Designing a minibinder against a plant WD-40 repeat protein

The target is a transducin family / WD-40 repeat protein from Mesangiospermae, possibly a single domain of it: MGAHFSPCGRFLVACVACLLPQTEGDQGNQLPVQYESTGAGTSPTRHPLPSHGVIYELRVYSLEEATFGEILTSRAIRAAHCLTSIQFSPTSEHILLAYGRRHSSLLRSIVMDAETTGIPVYTILEVYRVSDMELVRVLPSAEDEVNVACFHPSPGGGLVYGTKEGKLRILQHNGADAASMGLCA

The starting binder has 90 residues: HHHFFFYFSSNGGYGGNGDRERFVEMDFADVMKVIEIVRKVGKKSLTKTFWEFVDEVFEQMKNANEEESEEELMAKIAAKMMAKAAKKNQ

This is the structural model for those sequences.
Amino acid sequence: MGAHFSPCGRFLVACVACLLPQTEGDQGNQLPVQYESTGAGTSPTRHPLPSHGVIYELRVYSLEEATFGEILTSRAIRAAHCLTSIQFSPTSEHILLAYGRRHSSLLRSIVMDAETTGIPVYTILEVYRVSDMELVRVLPSAEDEVNVACFHPSPGGGLVYGTKEGKLRILQHNGADAASMGLCA
Amino acid sequence: HHHFFFYFSSNGGYGGNGDRERFVEMDFADVMKVIEIVRKVGKKSLTKTFWEFVDEVFEQMKNANEEESEEELMAKIAAKMMAKAAKKNQ
């Protein structure tokens, strides 16, 4: 789910399903729904796709004339089915991912309260730097699941997200370095 | 007595102080009520009014009295936005 054109016009980000080569050279015989031949994501639950042959990548494509269509950088995404938002920052220098479900690959920590009850804390937002796809910011939460998130339209203006419980969270990234990190516009 | 300011650390950890990042939590339905009223008076799109609301939240965070409730903050924001919208239409 999800693709986004960068505000600068030079990039397209998308999460792409990729087929892995199988070690035995066998295709489709052992994994009948691997190629989405039945449109399994429409009717049944997500159970019908426990396949070894599919991974998801976050890819940044060039839209510039000299390199049009080339993959500039990519990163494997283990919880792609949990994504609810993919978008560039206003300067096009960062990509925001938001997660709407809890998944084991998003588990960040377990916090013990005074009654020794473990409270799991999951990643709900990630920010990647486009130039090298390095993860530069993580927002964890024990309570939130994000239905939608977006950057403020002004560089360095922060971001907002809406939770499944109907809360609006408004975050300001305040600091002298916010503009220098975003740099463009 | 819930405060509307919260803080994050860059290494995770929720609820501590000493972090550079703050956030504000509001009930989305209440925010949308304010936005609808202001949008109609100012004759602006929903999107533009929403981001003006967010901008006013940030402005109030600069001058925040740490003991303000969400209700008090919302009332101040609504009053300021209504005044600006009414003045523009005169």

The site centres on the target strand running from Gly166 to Gln172. The binder's second strand pairs with it through backbone hydrogen bonds, while its first two helices cover the target's Val160, Leu168 and Ile170 and reach His152. Nearby, the target offers Leu139 and Leu171, along with the positive charges of Arg137, Lys167 and Arg169.

Every structure and every effect on binding described here is computed, not measured. Each candidate carries one or two swaps in the binder and is compared with the baseline, the best design so far.

What happens with E25Y in the second strand and V57W in the second helix? The candidate scores far below the baseline, with no reliable pose. The binder's Glu25 forms a salt bridge with the target's Arg169, and its Val57 rests on the target's Ile170. Lost charge and added bulk are both plausible causes.

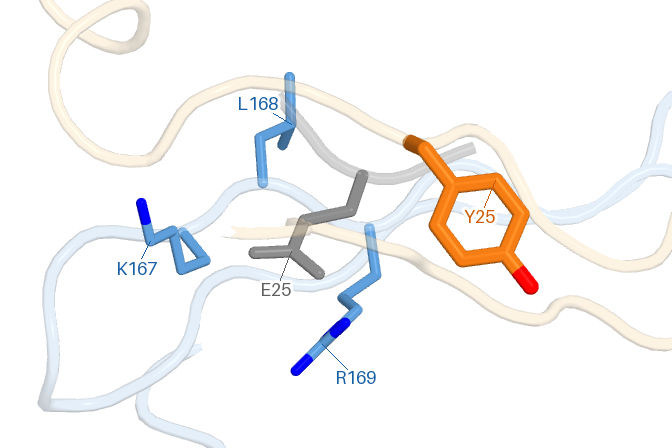
E25Y overlaid on the earlier pose near the target's Lys167, Leu168 and Arg169, with the old side chain gray, the new one orange and target residues blue. These views use one predicted model apiece and draw its polar contacts as dashes; the text goes by what most predictions agree on, which may be fewer bonds.

How does M61Q, further along the second helix, fare? It is far inferior by the score and cannot be docked with confidence. The binder's Met61 lies against the target's Gln172. Glutamine is similar in length but polar, so greasy character may matter here, though that contact hardly explains so large a loss.

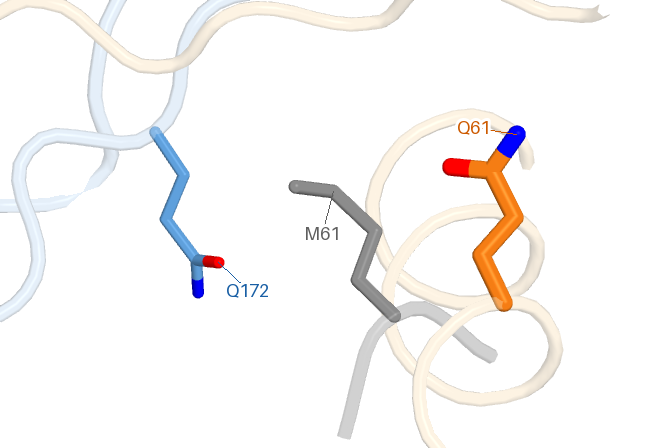
M61Q overlaid on the earlier pose beside the target's Gln172.

What about E21Q with R22N, neighbours in the second strand? Together they are expected to reduce affinity sharply, and the pose becomes uncertain. The binder's Glu21 forms a salt bridge with the target's Arg137, which neutral glutamine cannot do, while its Arg22 only grazes the target. The bridge is the likelier loss, but neither swap is tested alone.

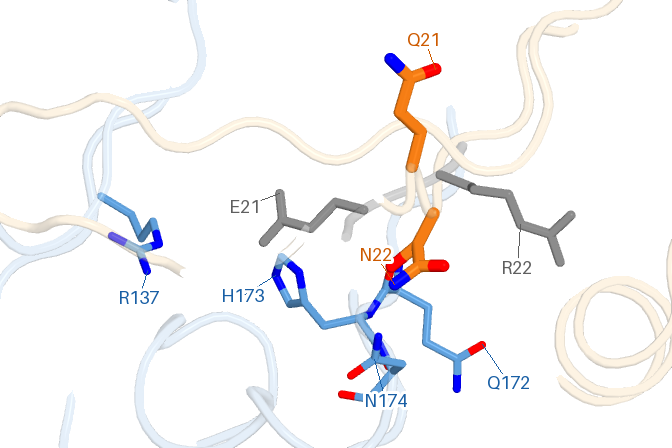
E21Q and R22N with the target's Arg137, Gln172, His173 and Asn174.

Does F50M, in the second helix, change anything? It scores far below the baseline and yields no trustworthy pose. The binder's Phe50 covers the target's Val160 and Leu168. Methionine is also hydrophobic, which suggests that this patch needs the breadth or rigidity of the ring.

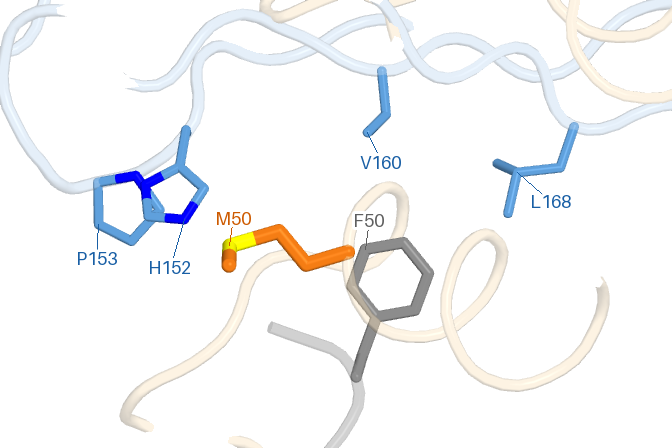
F50M overlaid on the earlier pose near the target's His152, Pro153, Val160 and Leu168.

Where do F23L and W51N leave the design? Far below the baseline, without a dependable pose. The binder's Phe23 leans on the target's Arg169 and Leu171, and its Trp51 spreads across the target's Cys150, His152, Pro153 and Val160. Small, polar asparagine could hardly cover that surface, although the leucine may share the blame.

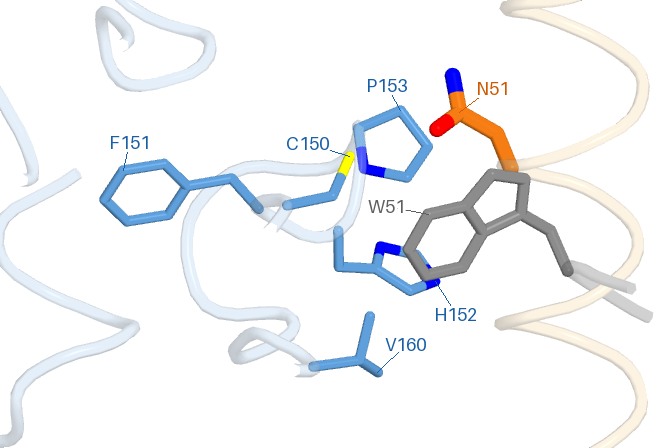
W51N with the target's Cys150 to Pro153 and Val160.

And F5V in the first strand, combined with R22M? This pair is far inferior by the score, and its placement is unresolved. The binder's Phe5 has no stable contact with the target and its Arg22 only brushes it, so the contacts do not explain the result. An effect on the binder's own fold is possible.

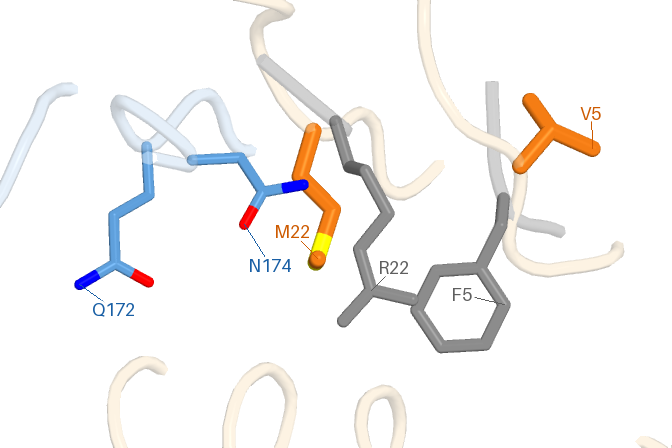
F5V and R22M with the target's Gln172 and Asn174.

What follows from E25F with V31I in the first helix? Predicted affinity falls steeply, and no convincing pose emerges. Phenylalanine cannot keep the salt bridge to the target's Arg169, and isoleucine enlarges a binder residue already touching the target's Leu168. Either could contribute.

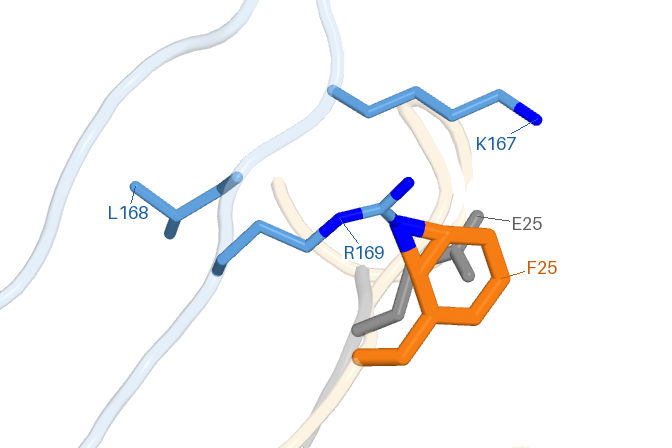
E25F with the target's Lys167, Leu168 and Arg169.

How does M26F, in the second strand, compare? It scores above the baseline and is carried forward. The binder's Met26 makes a backbone hydrogen bond to the target's Leu168. Phe26 keeps it and adds side-chain contact with the target's Ile170, and as the pose shifts, the binder's Val54 reaches Ile170 too. The ring probably fills out the hydrophobic packing between the binder's strand and helix.

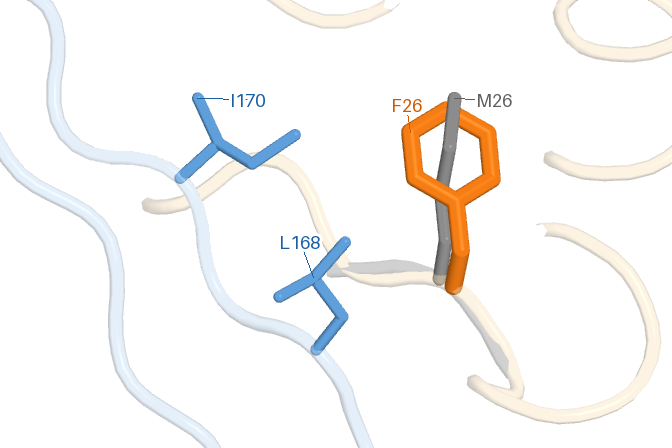
M26F with the target's Leu168 and Ile170.

With Phe26 in the baseline, what does F6M in the first strand do? The score is essentially unchanged, so the baseline stays. The binder's Phe6 touches the target's Leu139, whereas Met6, in a shifted pose, has no lasting contact. That interaction appears to contribute little.

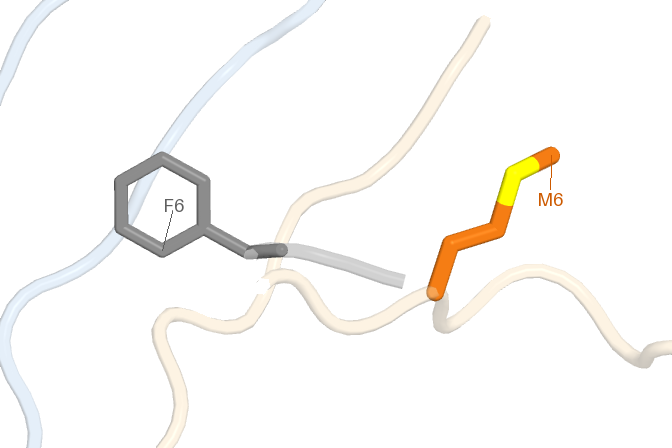
F6M with the old binder overlaid on the new pose and no target residue near enough to draw.

What of F28M in the first helix with F53R in the second? The candidate scores far below the baseline, and its pose is unreliable. The binder's Phe28 sits on the target's Leu168 and bonds through its backbone to the target's Gly166, while its Phe53 only skims the target's Ile170. Losing a ring or bringing a charge near this hydrophobic patch could each be costly.

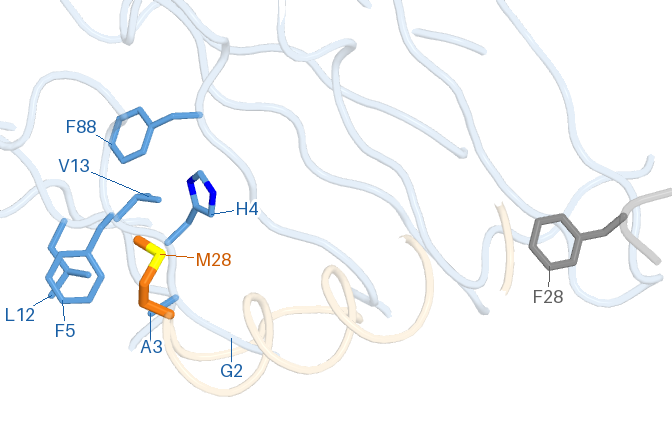
F28M overlaid on the earlier pose, with target residues including His4, Phe5, Leu12, Val13 and Phe88.

What does E25W do by itself? It is expected to reduce affinity greatly, and the binder finds no settled pose. The binder's Glu25 lies along the target's Lys167 and Arg169, pairing its charge with the latter. A large neutral ring seems a poor substitute in these positively charged surroundings.

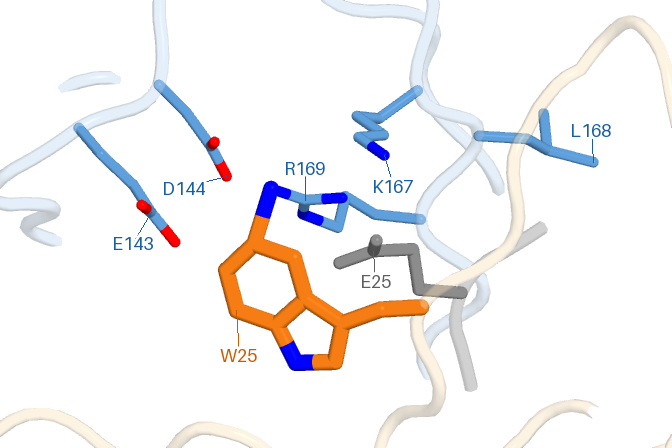
E25W with the target's Glu143, Asp144, Lys167 and Arg169.

And E25Y by itself? It is far inferior by the score. In a shifted pose, the binder's Tyr25 still lies against the target's Lys167 and Arg169 and makes hydrogen bonds to the target's Asp144 and Arg169, but the salt bridge is gone. Every aromatic residue tried here accompanies a large loss, which suggests that the compact, negative glutamate matters more than added contacts.

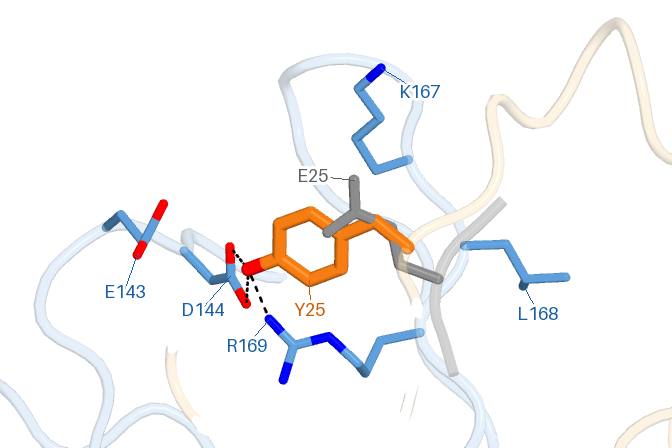
E25Y with the target's Glu143, Asp144, Lys167 and Arg169.

What comes of pairing F23L with F26M? The pair scores below the baseline. The binder's Leu23 retains the contacts with the target's Arg169 and Leu171, and its Glu21 meets the target's His173 as the pose moves, but its Met26 gives up the target's Ile170. Undoing the earlier gain at position 26 could account for the drop, leaving leucine's own effect unknown.

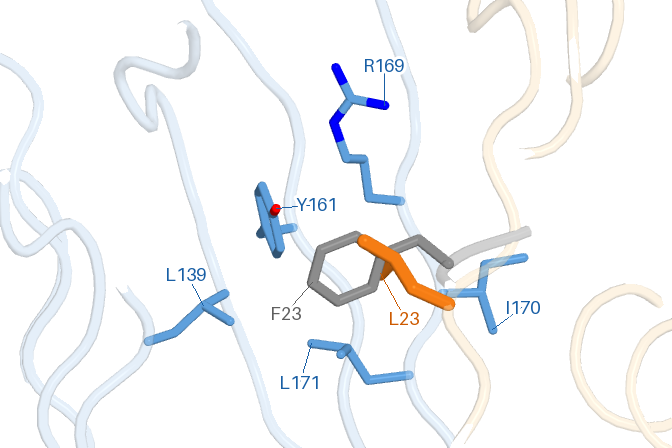
F23L with the target's Leu139, Tyr161, Arg169 and Leu171.

How does F28Y fare? It scores about level with the baseline and is not kept. Although the pose shifts, the binder's Tyr28 preserves both the backbone bond to the target's Gly166 and the contact with the target's Leu168. The ring seems to do the same job with or without a hydroxyl.

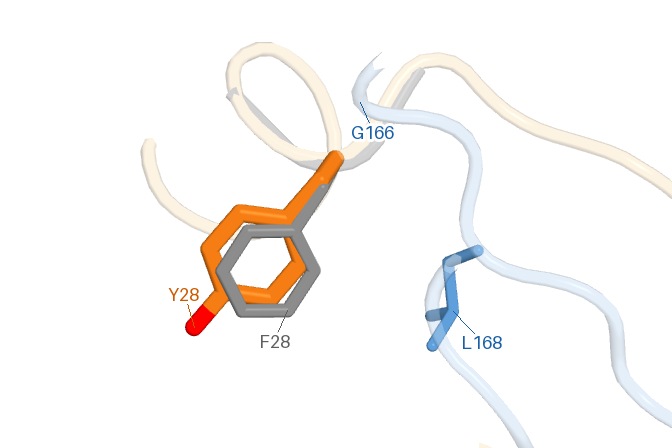
F28Y with the target's Gly166 and Leu168.

What about F6Y together with V24I? Predicted affinity stays much the same, as does the baseline. The binder's Tyr6 leaves the target's Leu139 and just grazes the target's Arg169. Its Ile24 keeps the bond to the target's Ile170, as expected for a backbone interaction. The shifted pose also brings the binder's Asp19 near the like charge of the target's Asp177, so small effects may be cancelling.

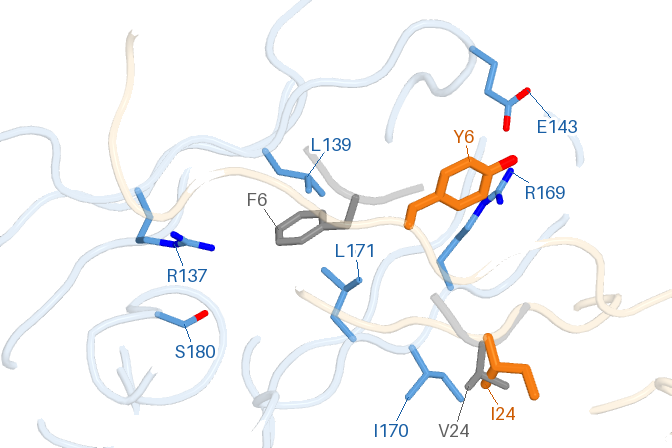
F6Y and V24I with target residues including Arg137, Leu139, Arg169, Ile170 and Leu171.

Where do F23M in the second strand and F58W in the second helix lead? They are expected to enhance affinity, and the candidate becomes the baseline. The binder's Met23 keeps the target's Arg169 and Leu171 and also reaches its Tyr161. The binder's Trp58 covers the target's Ile170, Leu171 and Gln172 as Phe58 does, but loses the target's Gly157. The pose shifts, bringing the binder's Glu21 against the target's His173. A flexible chain and a broader ring may each fit better, but the credit cannot be divided.

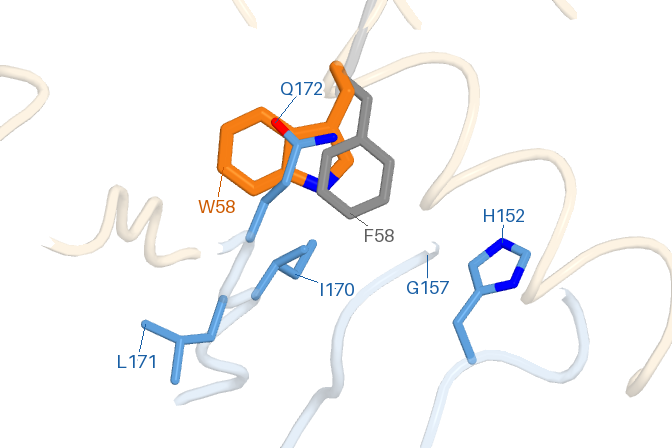
F58W with the target's His152, Gly157, Ile170, Leu171 and Gln172.

On that baseline, what do D19S in a loop and L73F in the third helix do? The score hardly moves, and neither swap is adopted. The binder's residue 19 only skirts the target's Ala176 and Asp177 in either form, and its residue 73 makes no steady contact. Removing a negative charge near the target's aspartate brings no evident benefit in this pairing.

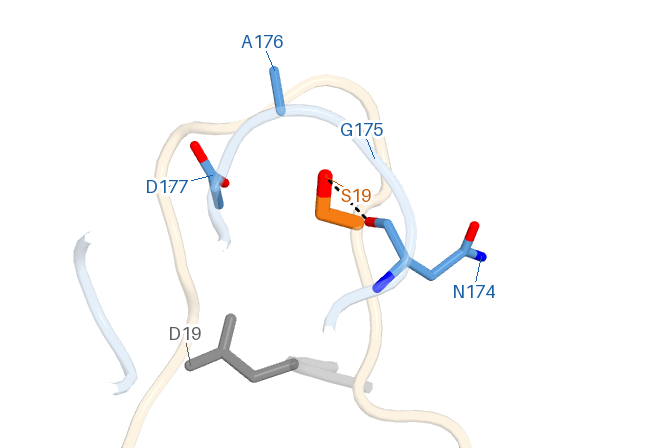
D19S with the old binder overlaid on the new pose, near the target's Asn174 to Asp177.

What does R20E, in the second strand, do? It is neither superior nor inferior by the score, so the baseline stands. The binder's Arg20 lightly touches the target's loop from Asn174 to Ala176, and Glu20 gains a backbone hydrogen bond to the target's Asn174. Neither that bond nor the reversed charge seems to count for much at this edge.

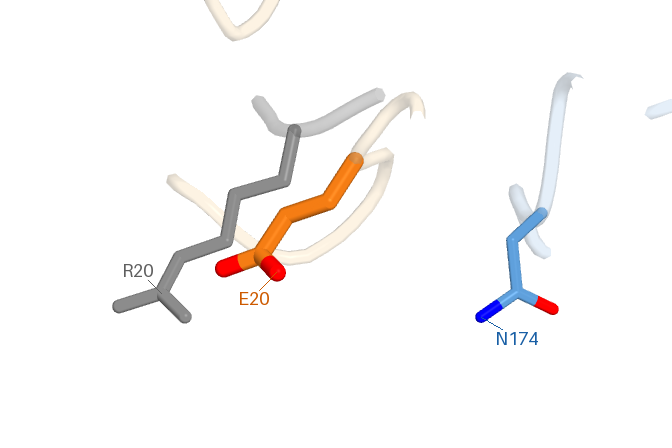
R20E with the target's Asn174.

The best design overall carries F23M, M26F and F58W, scores far above the start and has a confidently predicted interface: HHHFFFYFSSNGGYGGNGDRERMVEFDFADVMKVIEIVRKVGKKSLTKTFWEFVDEVWEQMKNANEEESEEELMAKIAAKMMAKAAKKNQ

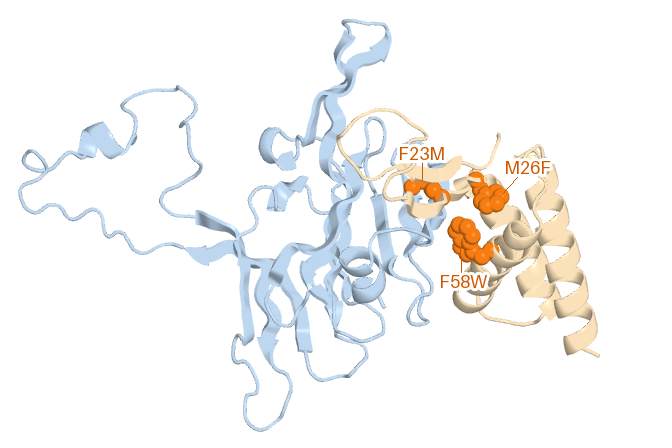
The whole final complex, with the target pale blue, the binder pale orange and side chains that differ from the start as orange spheres.

So what does this target want from a binder? The predictions favor backbone pairing with its edge strand, with binder residues 22, 24, 26 and 28 bonding to the target's Gln172, Ile170, Leu168 and Gly166. They also favor acidic side chains facing its arginines: the binder's Glu25 at the target's Arg169 and, on weaker evidence, the binder's Glu21 at the target's Arg137.

Over the target's Val160, Leu168 and Ile170, they favor hydrophobic cover, with phenylalanine at binder positions 26 and 50 and phenylalanine or tyrosine at 28. The best design also keeps valines at 31, 54 and 57 and Trp51 by the target's His152 and Pro153, and it pairs Met23 with Trp58 around the target's Leu171. Most of those choices are supported only by combined swaps.

The clearest things to avoid are aromatic rings at binder position 25, methionine at 50 and glutamine at 61. Positions 6, 19, 20 and 73 appear tolerant of the swaps tried, though none of those swaps is predicted to improve binding.